# Changing a minibinder against a bacterial guanylate cyclase domain-containing protein

The target was a bacterial guanylate cyclase domain-containing protein.

Target sequence: MKHDHKRFVAHFDMLGMKQAVLRNADEAWKALCDINEARKRIYQISIDIIGRNQIVENRVRTFFFSDTVIIFTLSDEPEDLYAILILSSELFSNALHRCVPMRGGIAHGEFFFNLEESLFLGKPLVRAYQIGECAQWIGIVVDQFIAKMAGSYPIGQEIIQWDVPQKNNELKNEYVINWPWIFRNNFTVKPVSLVAFYKAFQLLFGPYDDLQESAKIKYKNTVNFINSILNNL

Starting binder: MKLDIRIFNDPKALKKYIKEVLKTGEDTSLVQLRALIAMAKYYGKKDPEFKELAEKLEDLFDRKMKEEVEREENYRFFRNFM

Folding the sequences together gives this model.
Amino acid sequence: MKHDHKRFVAHFDMLGMKQAVLRNADEAWKALCDINEARKRIYQISIDIIGRNQIVENRVRTFFFSDTVIIFTLSDEPEDLYAILILSSELFSNALHRCVPMRGGIAHGEFFFNLEESLFLGKPLVRAYQIGECAQWIGIVVDQFIAKMAGSYPIGQEIIQWDVPQKNNELKNEYVINWPWIFRNNFTVKPVSLVAFYKAFQLLFGPYDDLQESAKIKYKNTVNFINSILNNL
Amino acid sequence: MKLDIRIFNDPKALKKYIKEVLKTGEDTSLVQLRALIAMAKYYGKKDPEFKELAEKLEDLFDRKMKEEVEREENYRFFRNFM
Repeated sequence: MKHDHKRFVAHFDMLGMKQAVLRNADEAWKALCDINEARKRIYQISIDIIGRNQIVENRVRTFFFSDTVIIFTLSDEPEDLYAILILSSELFSNALHRCVPMRGGIAHGEFFFNLEESLFLGKPLVRAYQIGECAQWIGIVVDQFIAKMAGSYPIGQEIIQWDVPQKNNELKNEYVINWPWIFRNNFTVKPVSLVAFYKAFQLLFGPYDDLQESAKIKYKNTVNFINSILNNL
Repeated sequence: MKLDIRIFNDPKALKKYIKEVLKTGEDTSLVQLRALIAMAKYYGKKDPEFKELAEKLEDLFDRKMKEEVEREENYRFFRNFM
């Protein structure tokens, strides 16, 4: 009863899309369409992994506006925890395959919505945005409550601690999705160089040297994260 | 896909599902395989059959990832980390 409005909420944004639009509108448009298709696939996967062969309401909702994707659950049961982690990883992985850098956060709490009116309100949305936006990288930050809850389940192995570089240095004991493990065998040269990593994004954003310093930092920090994971395999 | 994620807490059902995945593999995404590997390793700490299933799932994952990266149109930007 008192959990009717408690949900898991993920907030993702496509990094650098303003610059991408101004630089190469056709590629930016393709990137946007590709992410929207990935979002639609997230919805279908949520039916396949959460739903049953019965008439059961899908426990997951998605919303895409501009360069932002919101994924949220209708409740906060263990099934919803599995769903938000798997579907967030699926969205991120699909974006990365298409050379679209995403950054985001996942949080938990009371959350109100009306999809028909595009209304969304709750501390977990603010929190998910905040922990994602503060992170100076390409990746997924998981709120400590979710990480603690997930530690009681096998799915918690998808979450690791990493000292994510931040704008304000106010977040401590960061928990993040271990996405580099998925691609561990695709990084055939170790350590992964910044040049090799950034090449995947050059079509959309142009030469590395032309990037703003704030963007360069995000790629550098991401490479450091990847190499940390690869060294501990 | 007919996966109900509540089987994650039902080892008997999970074993049956993993064995089906290993036979076909076509409908299971890399992210879903990653989750299945984690679950199989969790139960594999005390069940040798799950430990063996986790190893087979990792082999399937690696083959499927290699095939997906080799597809030219969707993965060309990630194939050349050298």

All structures and binding effects described here were predicted by models, not measured in experiments.

## 1. A38S+F77N+M82L

The binder's Ala38, in helix 3, touched target Gln157. In its C-terminal tail, Phe77 met target Cys99 and Ala200, and Met82 grazed Thr188. Predicted affinity held level, so the starting design remained the baseline. Ser38 hydrogen-bonded to target Glu158, Asn77 met His97, and Leu82 reached Phe187 and Phe197. These contacts may have offset the lost ring.

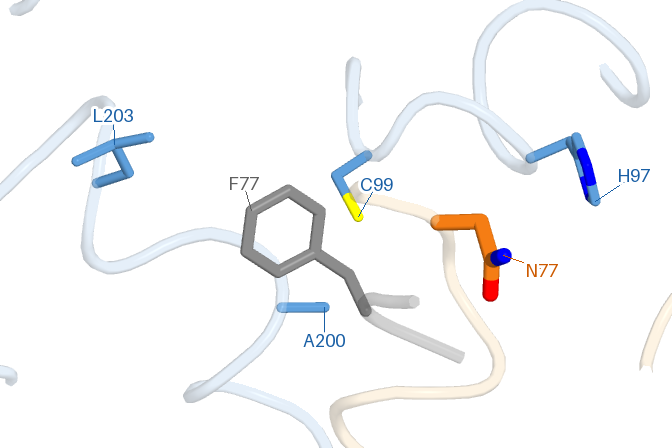
F77N near target His97, Cys99 and Ala200, with the old side chain gray, the new one orange and target residues blue. Each close-up shows one of several predicted models, with close polar atoms joined by dashes; the description keeps to bonds found in a majority of the models.

## 2. R34K+Y42I

In binder helix 3, Arg34 formed a salt bridge with target Glu158, and Tyr42 rested on Pro154. The changes decreased predicted affinity. Lys34 kept the bridge and reached target Trp181 and Ile182, while Ile42 lost Pro154. These contacts did not clearly explain the decrease.

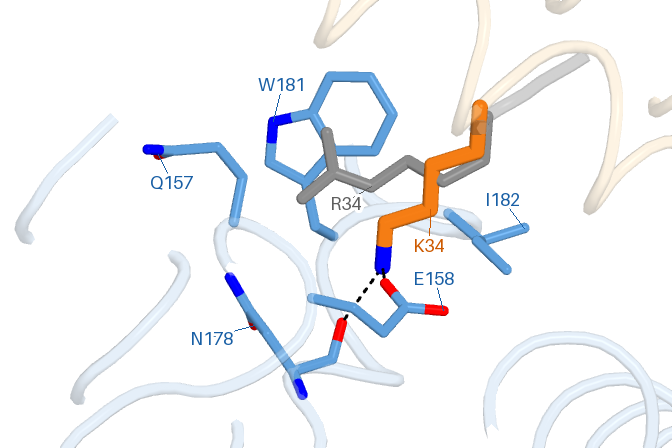
R34K near target Glu158, Trp181 and Ile182.

## 3. Y17R+M65Y

The binder's Tyr17, in helix 2, had no lasting target contact; Met65, in helix 4, touched target Phe183. Predicted affinity increased greatly, and this design became the baseline. Tyr65 kept Phe183, added Ile182 and hydrogen-bonded to target His97, while binder Glu68 paired with target Arg41. Tyrosine probably suited this mixed surface by offering both a ring and a hydroxyl. Arg17 made no stable contact, but neither change was tested alone.

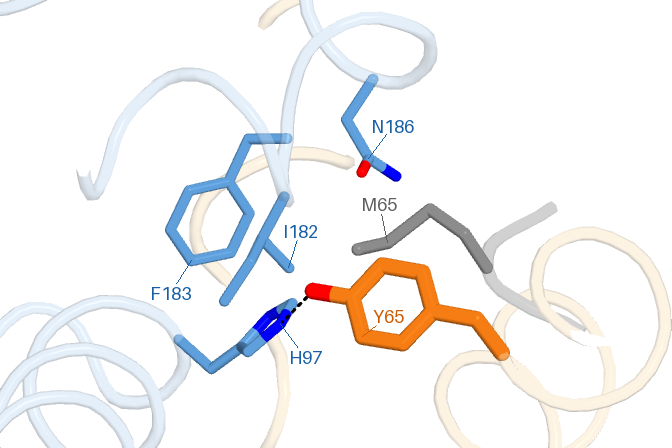
M65Y near target His97, Ile182 and Phe183.

## 4. D4S+D62W+F81W

Near the binder's N-terminus, Asp4 grazed target Gly51. Asp62, in helix 4, formed a salt bridge with target Arg184 and a hydrogen bond with Asn185; the tail's Phe81 lay against target Phe187, Val192 and Ala196. A large decrease in predicted affinity followed. Ser4 bonded to the backbone of target Ile50 and Trp81 broadened its contacts, but Trp62 merely leaned on Asn185 and Asn186. Losing the charge pair was a plausible cause.

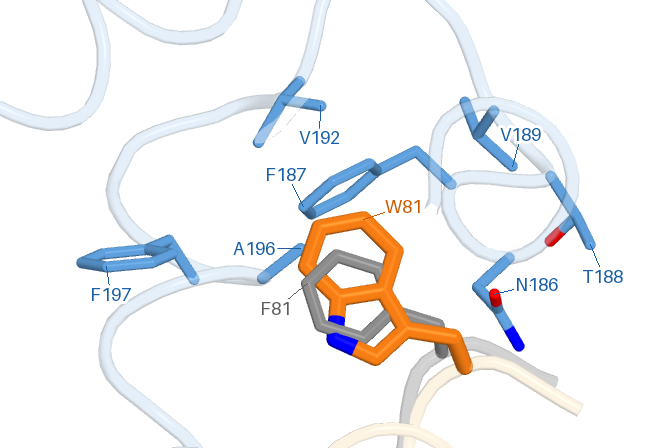
F81W near target Phe187, Val192 and Phe197.

## 5. R34K+N74A+F77K

In the baseline, binder Arg34 engaged target Ser89, Glu90 and Glu158, while the tail's Asn74 was peripheral. Phe77 now nestled among target Leu96, His97, Cys99, Phe197, Ala200 and Phe201, with a backbone hydrogen bond to His97. Predicted affinity decreased sharply. The binder shifted, Lys34 lost the polar network, and neither Ala74 nor Lys77 held a contact. The largely nonpolar pocket probably could not accommodate a charge.

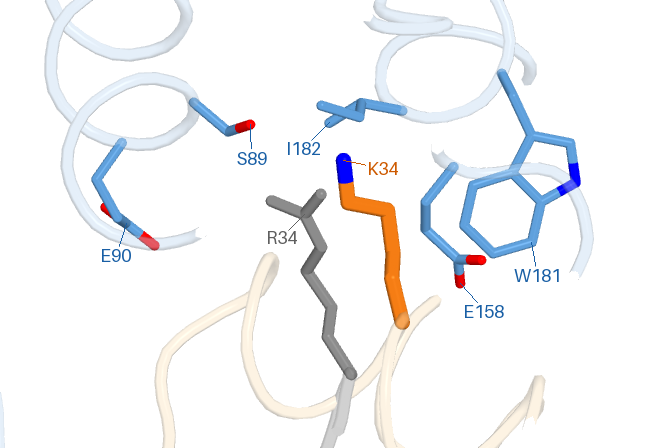
R34K near target Ser89, Glu90 and Glu158.

## 6. L3I+I5K+F81H

Binder Leu3 shared a backbone hydrogen bond with target Asp48. Ile5, in helix 1, touched target Glu79 and Tyr82, and Phe81 covered the Phe187 patch. Predicted affinity was essentially unchanged, and the baseline stayed. Ile3 and Lys5 largely disengaged, and His81 moved to target Lys199. Either the lost contacts mattered little or gains elsewhere compensated.

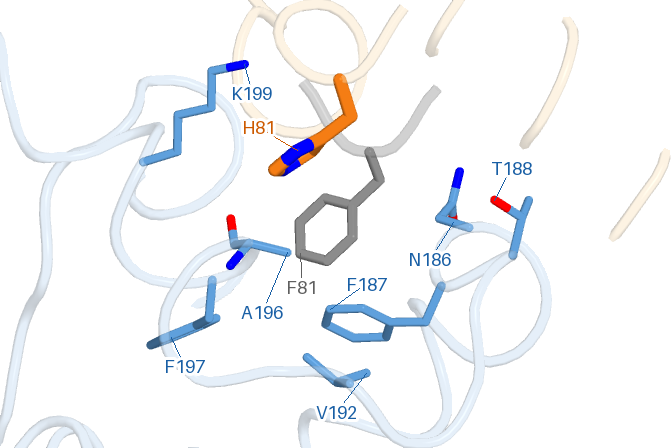
F81H near target Phe187, Ala196 and Lys199.

## 7. Y75D+F77V

In the binder's tail, Tyr75 hydrogen-bonded to target Asn94 and lay against His97 and Arg98, while Phe77 filled its pocket. Replacing both decreased predicted affinity. The binder moved, with Asp75 only brushing target Leu203, and Val77 skimming His97 and Cys99. Valine was probably too small for the pocket.

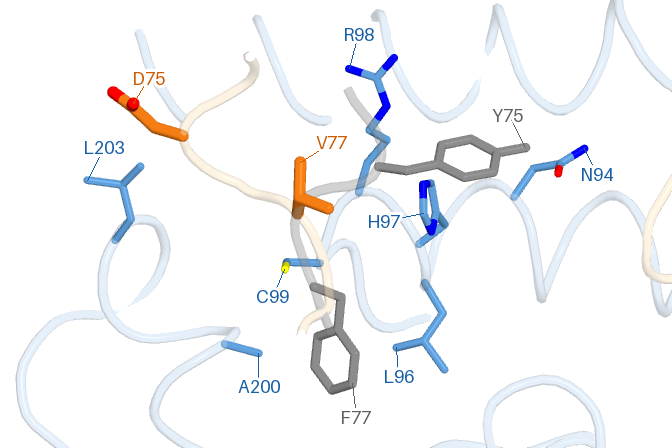
Y75D+F77V near target Asn94, His97 and Cys99.

## 8. Y75H+N80Y

Binder Tyr75 bonded to target Asn94, while Asn80, further along the tail, lightly touched Lys199 and Ala200. Little happened to predicted affinity, and neither change was kept. His75 hydrogen-bonded to target His97, and Tyr80 settled against Lys199 and Ala200. Another polar ring thus seemed acceptable at 75, although binder Arg34 lost target Ser89 and Glu90.

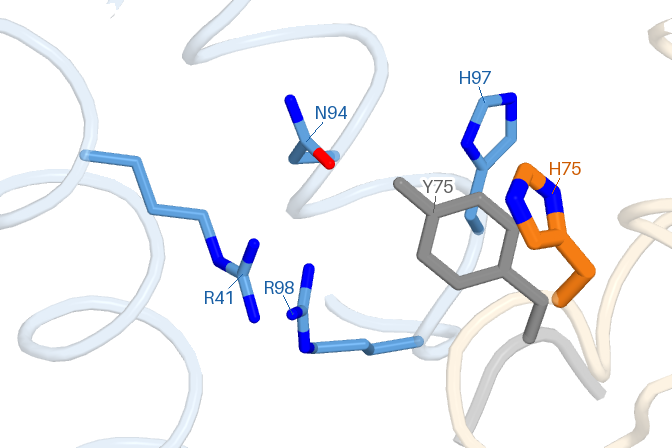
Y75H near target Asn94, His97 and Arg98.

## 9. L3E+F77I

Binder Leu3 paired with the backbone of target Asp48, and Phe77 reached Phe197 and Phe201. Predicted affinity decreased steeply. The binder shifted and Glu3 lost contact. Ile77 kept the backbone bond to His97 but missed both target phenylalanines. This suggested that hydrophobicity without a ring's reach was insufficient, though Glu3 may have contributed.

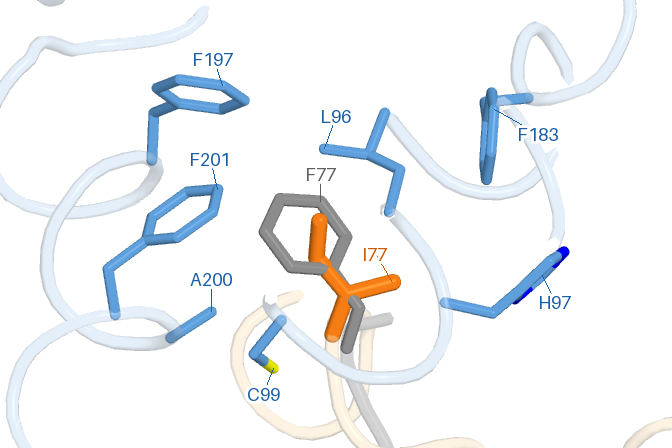
F77I near target His97, Phe197 and Phe201.

## 10. K2Q+R34H

Lys2, in the binder's N-terminal loop, touched target Asp48, and Arg34 bridged Glu90 and Glu158. This step brought a decrease in predicted affinity. Gln2 moved to target Gly51, and His34 hydrogen-bonded to Glu158 without either salt bridge. Shorter and mostly neutral, histidine probably matched the acidic pair less well.

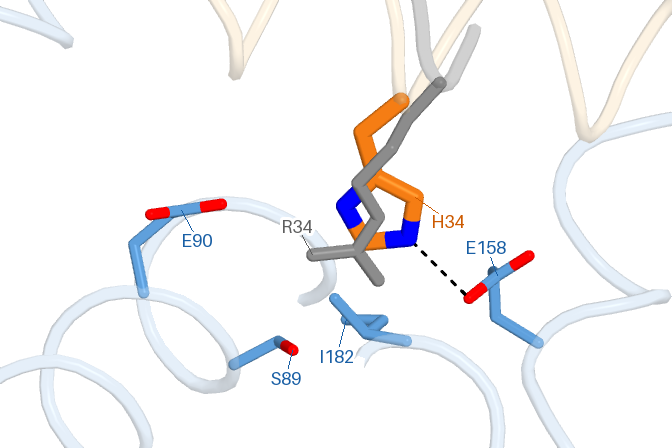
R34H near target Ser89, Glu90 and Glu158.

## 11. F8Y+F81Y

The binder's Phe8, in helix 1, rested on target Pro154, and Phe81 on Phe187, Val192 and Ala196. Predicted affinity increased, and both tyrosines entered the baseline. Tyr8 added target Tyr153, Tyr81 kept the same partners, and binder Lys41 gained a hydrogen bond to target Gln157. Neither new hydroxyl had an evident partner, so the benefit may have come from adjusted packing.

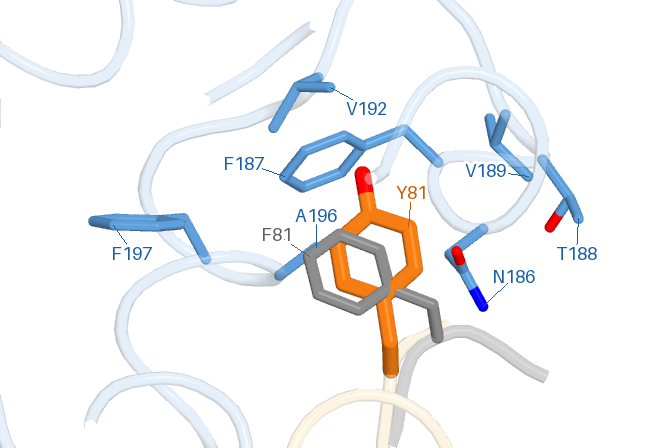
F81Y near target Phe187, Val192 and Ala196.

## 12. Y42G+F77K+M82L

Binder Tyr42 touched target Pro154, Phe77 occupied its pocket, and Met82 grazed Ala196 and Lys199. Together the changes greatly decreased predicted affinity. In a shifted complex, Gly42 made little contact and Leu82 reached target Phe187 and Phe197. Lys77 sat outside the pocket near target Lys30, probably adding repulsion to the loss of packing.

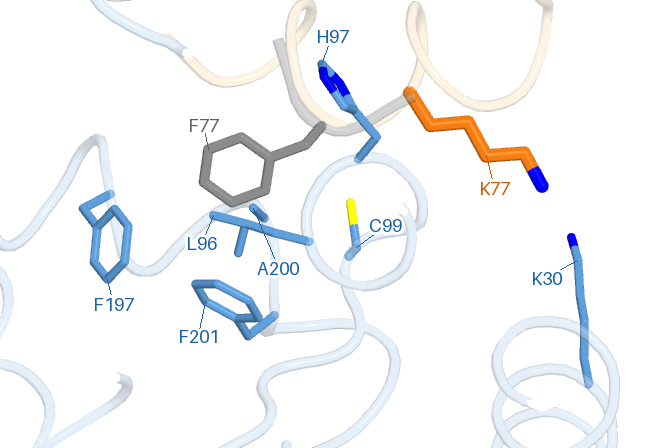
F77K near target Lys30, Phe197 and Phe201.

## 13. R34K+F77K

Binder Arg34 held the target's two glutamates, and Phe77 its nonpolar pocket. With lysine at both positions, predicted affinity decreased greatly. The binder could not be placed reliably, leaving its contacts unknown. Disruption of both sites was a reasonable inference.

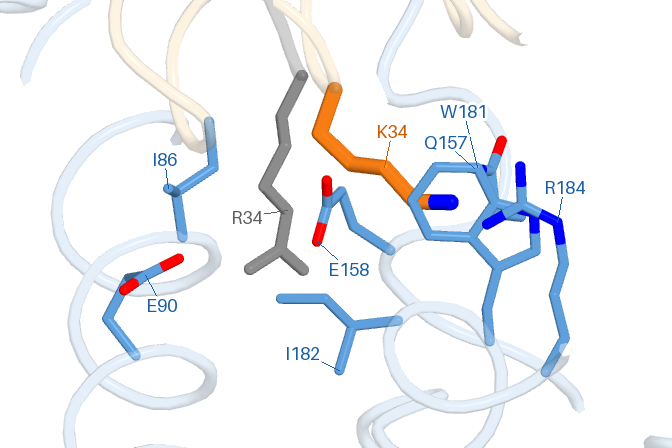
R34K, overlaid on the baseline pose, near target Glu90 and Glu158.

## 14. Y75K+F77Y+F78Y

In the binder's tail, Tyr75 bonded to target Arg41 and Asn94, Phe77 sat in its pocket, and Phe78 touched target His97, Phe183, Asn186 and Phe187. The decrease in predicted affinity was large. No dependable pose emerged to explain it. Burying new hydroxyls may have been costly, as may placing lysine near the target's arginines.

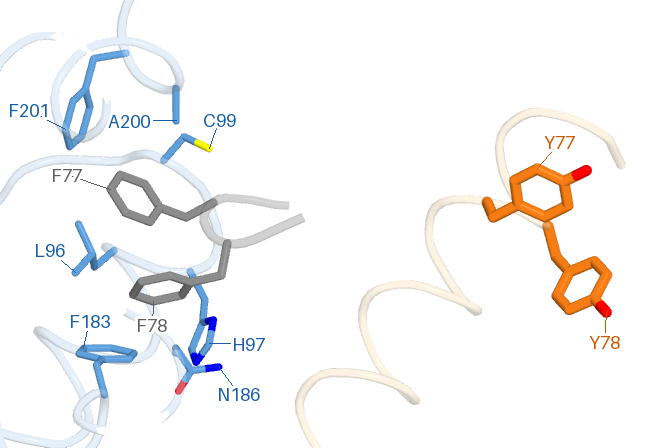
F77Y+F78Y, overlaid on the baseline pose, near target His97, Phe183 and Phe201.

## 15. A38S+Y42G+M82L

Binder Ala38 and Tyr42 lay against a target loop, at Ile155 and Pro154 respectively, while Met82 skimmed Ala196 and Lys199. Predicted affinity increased, and all three changes were kept. Ser38 formed hydrogen bonds with the backbone of target Gly156, Gly42 only brushed the loop, and Leu82 met target Val189. Removing the ring may have let helix 3 approach the loop, though no change was isolated. Since Y42G+M82L also appeared in step 12, F77K was the likely liability there.

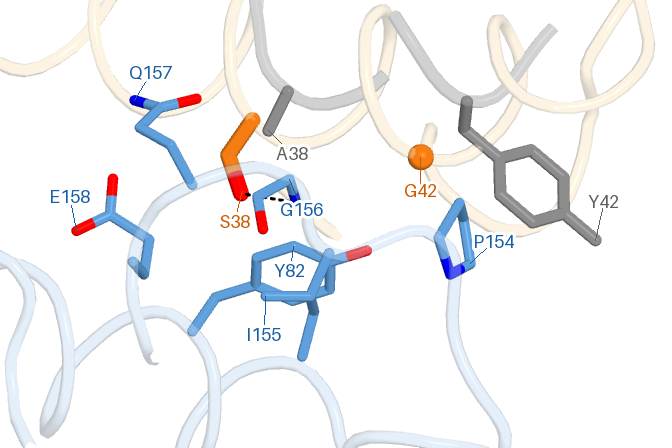
A38S+Y42G near target Pro154, Ile155 and Gly156.

## What the predictions favored

The best design came from step 15 and carried F8Y+Y17R+A38S+Y42G+M65Y+F81Y+M82L. Its interface was confidently modelled, and its predicted affinity was far above that of the start.

Final binder: MKLDIRIYNDPKALKKRIKEVLKTGEDTSLVQLRALISMAKGYGKKDPEFKELAEKLEDLFDRKYKEEVEREENYRFFRNYL

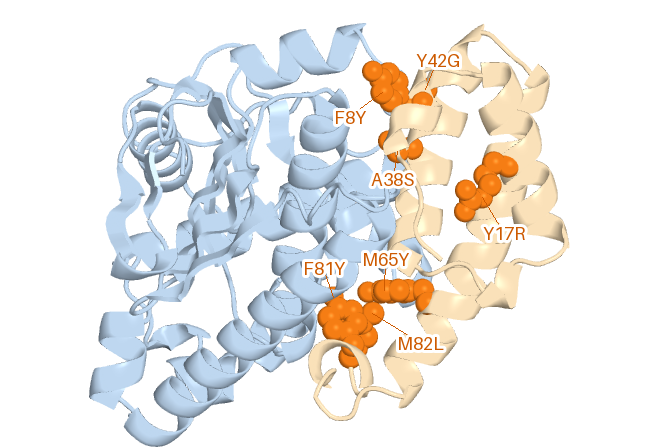
The final complex, with the target pale blue, the binder pale orange and side chains that differ from the start as orange spheres.

The predictions favored phenylalanine at binder position 77, reaching target Phe197 and Phe201, and arginine at 34, spanning target Glu90 and Glu158. They also favored Tyr65 between target His97 and Ile182, and Asp62 opposite target Arg184. Supporting binder residues were rings at 8, 75, 78 and 81, leucine at 82, and small residues at 38 and 42 beside the target's Gly156 loop.

Designs with lysine or histidine at 34, tryptophan at 62, or a charge at 75 or 77 all lost predicted affinity. So did every design replacing Phe77 once it was fully seated, even with isoleucine or tyrosine; asparagine was tolerated in the starting design, where the ring was less engaged. Because changes always came in groups, these preferences remained inferences, strongest where several steps agreed.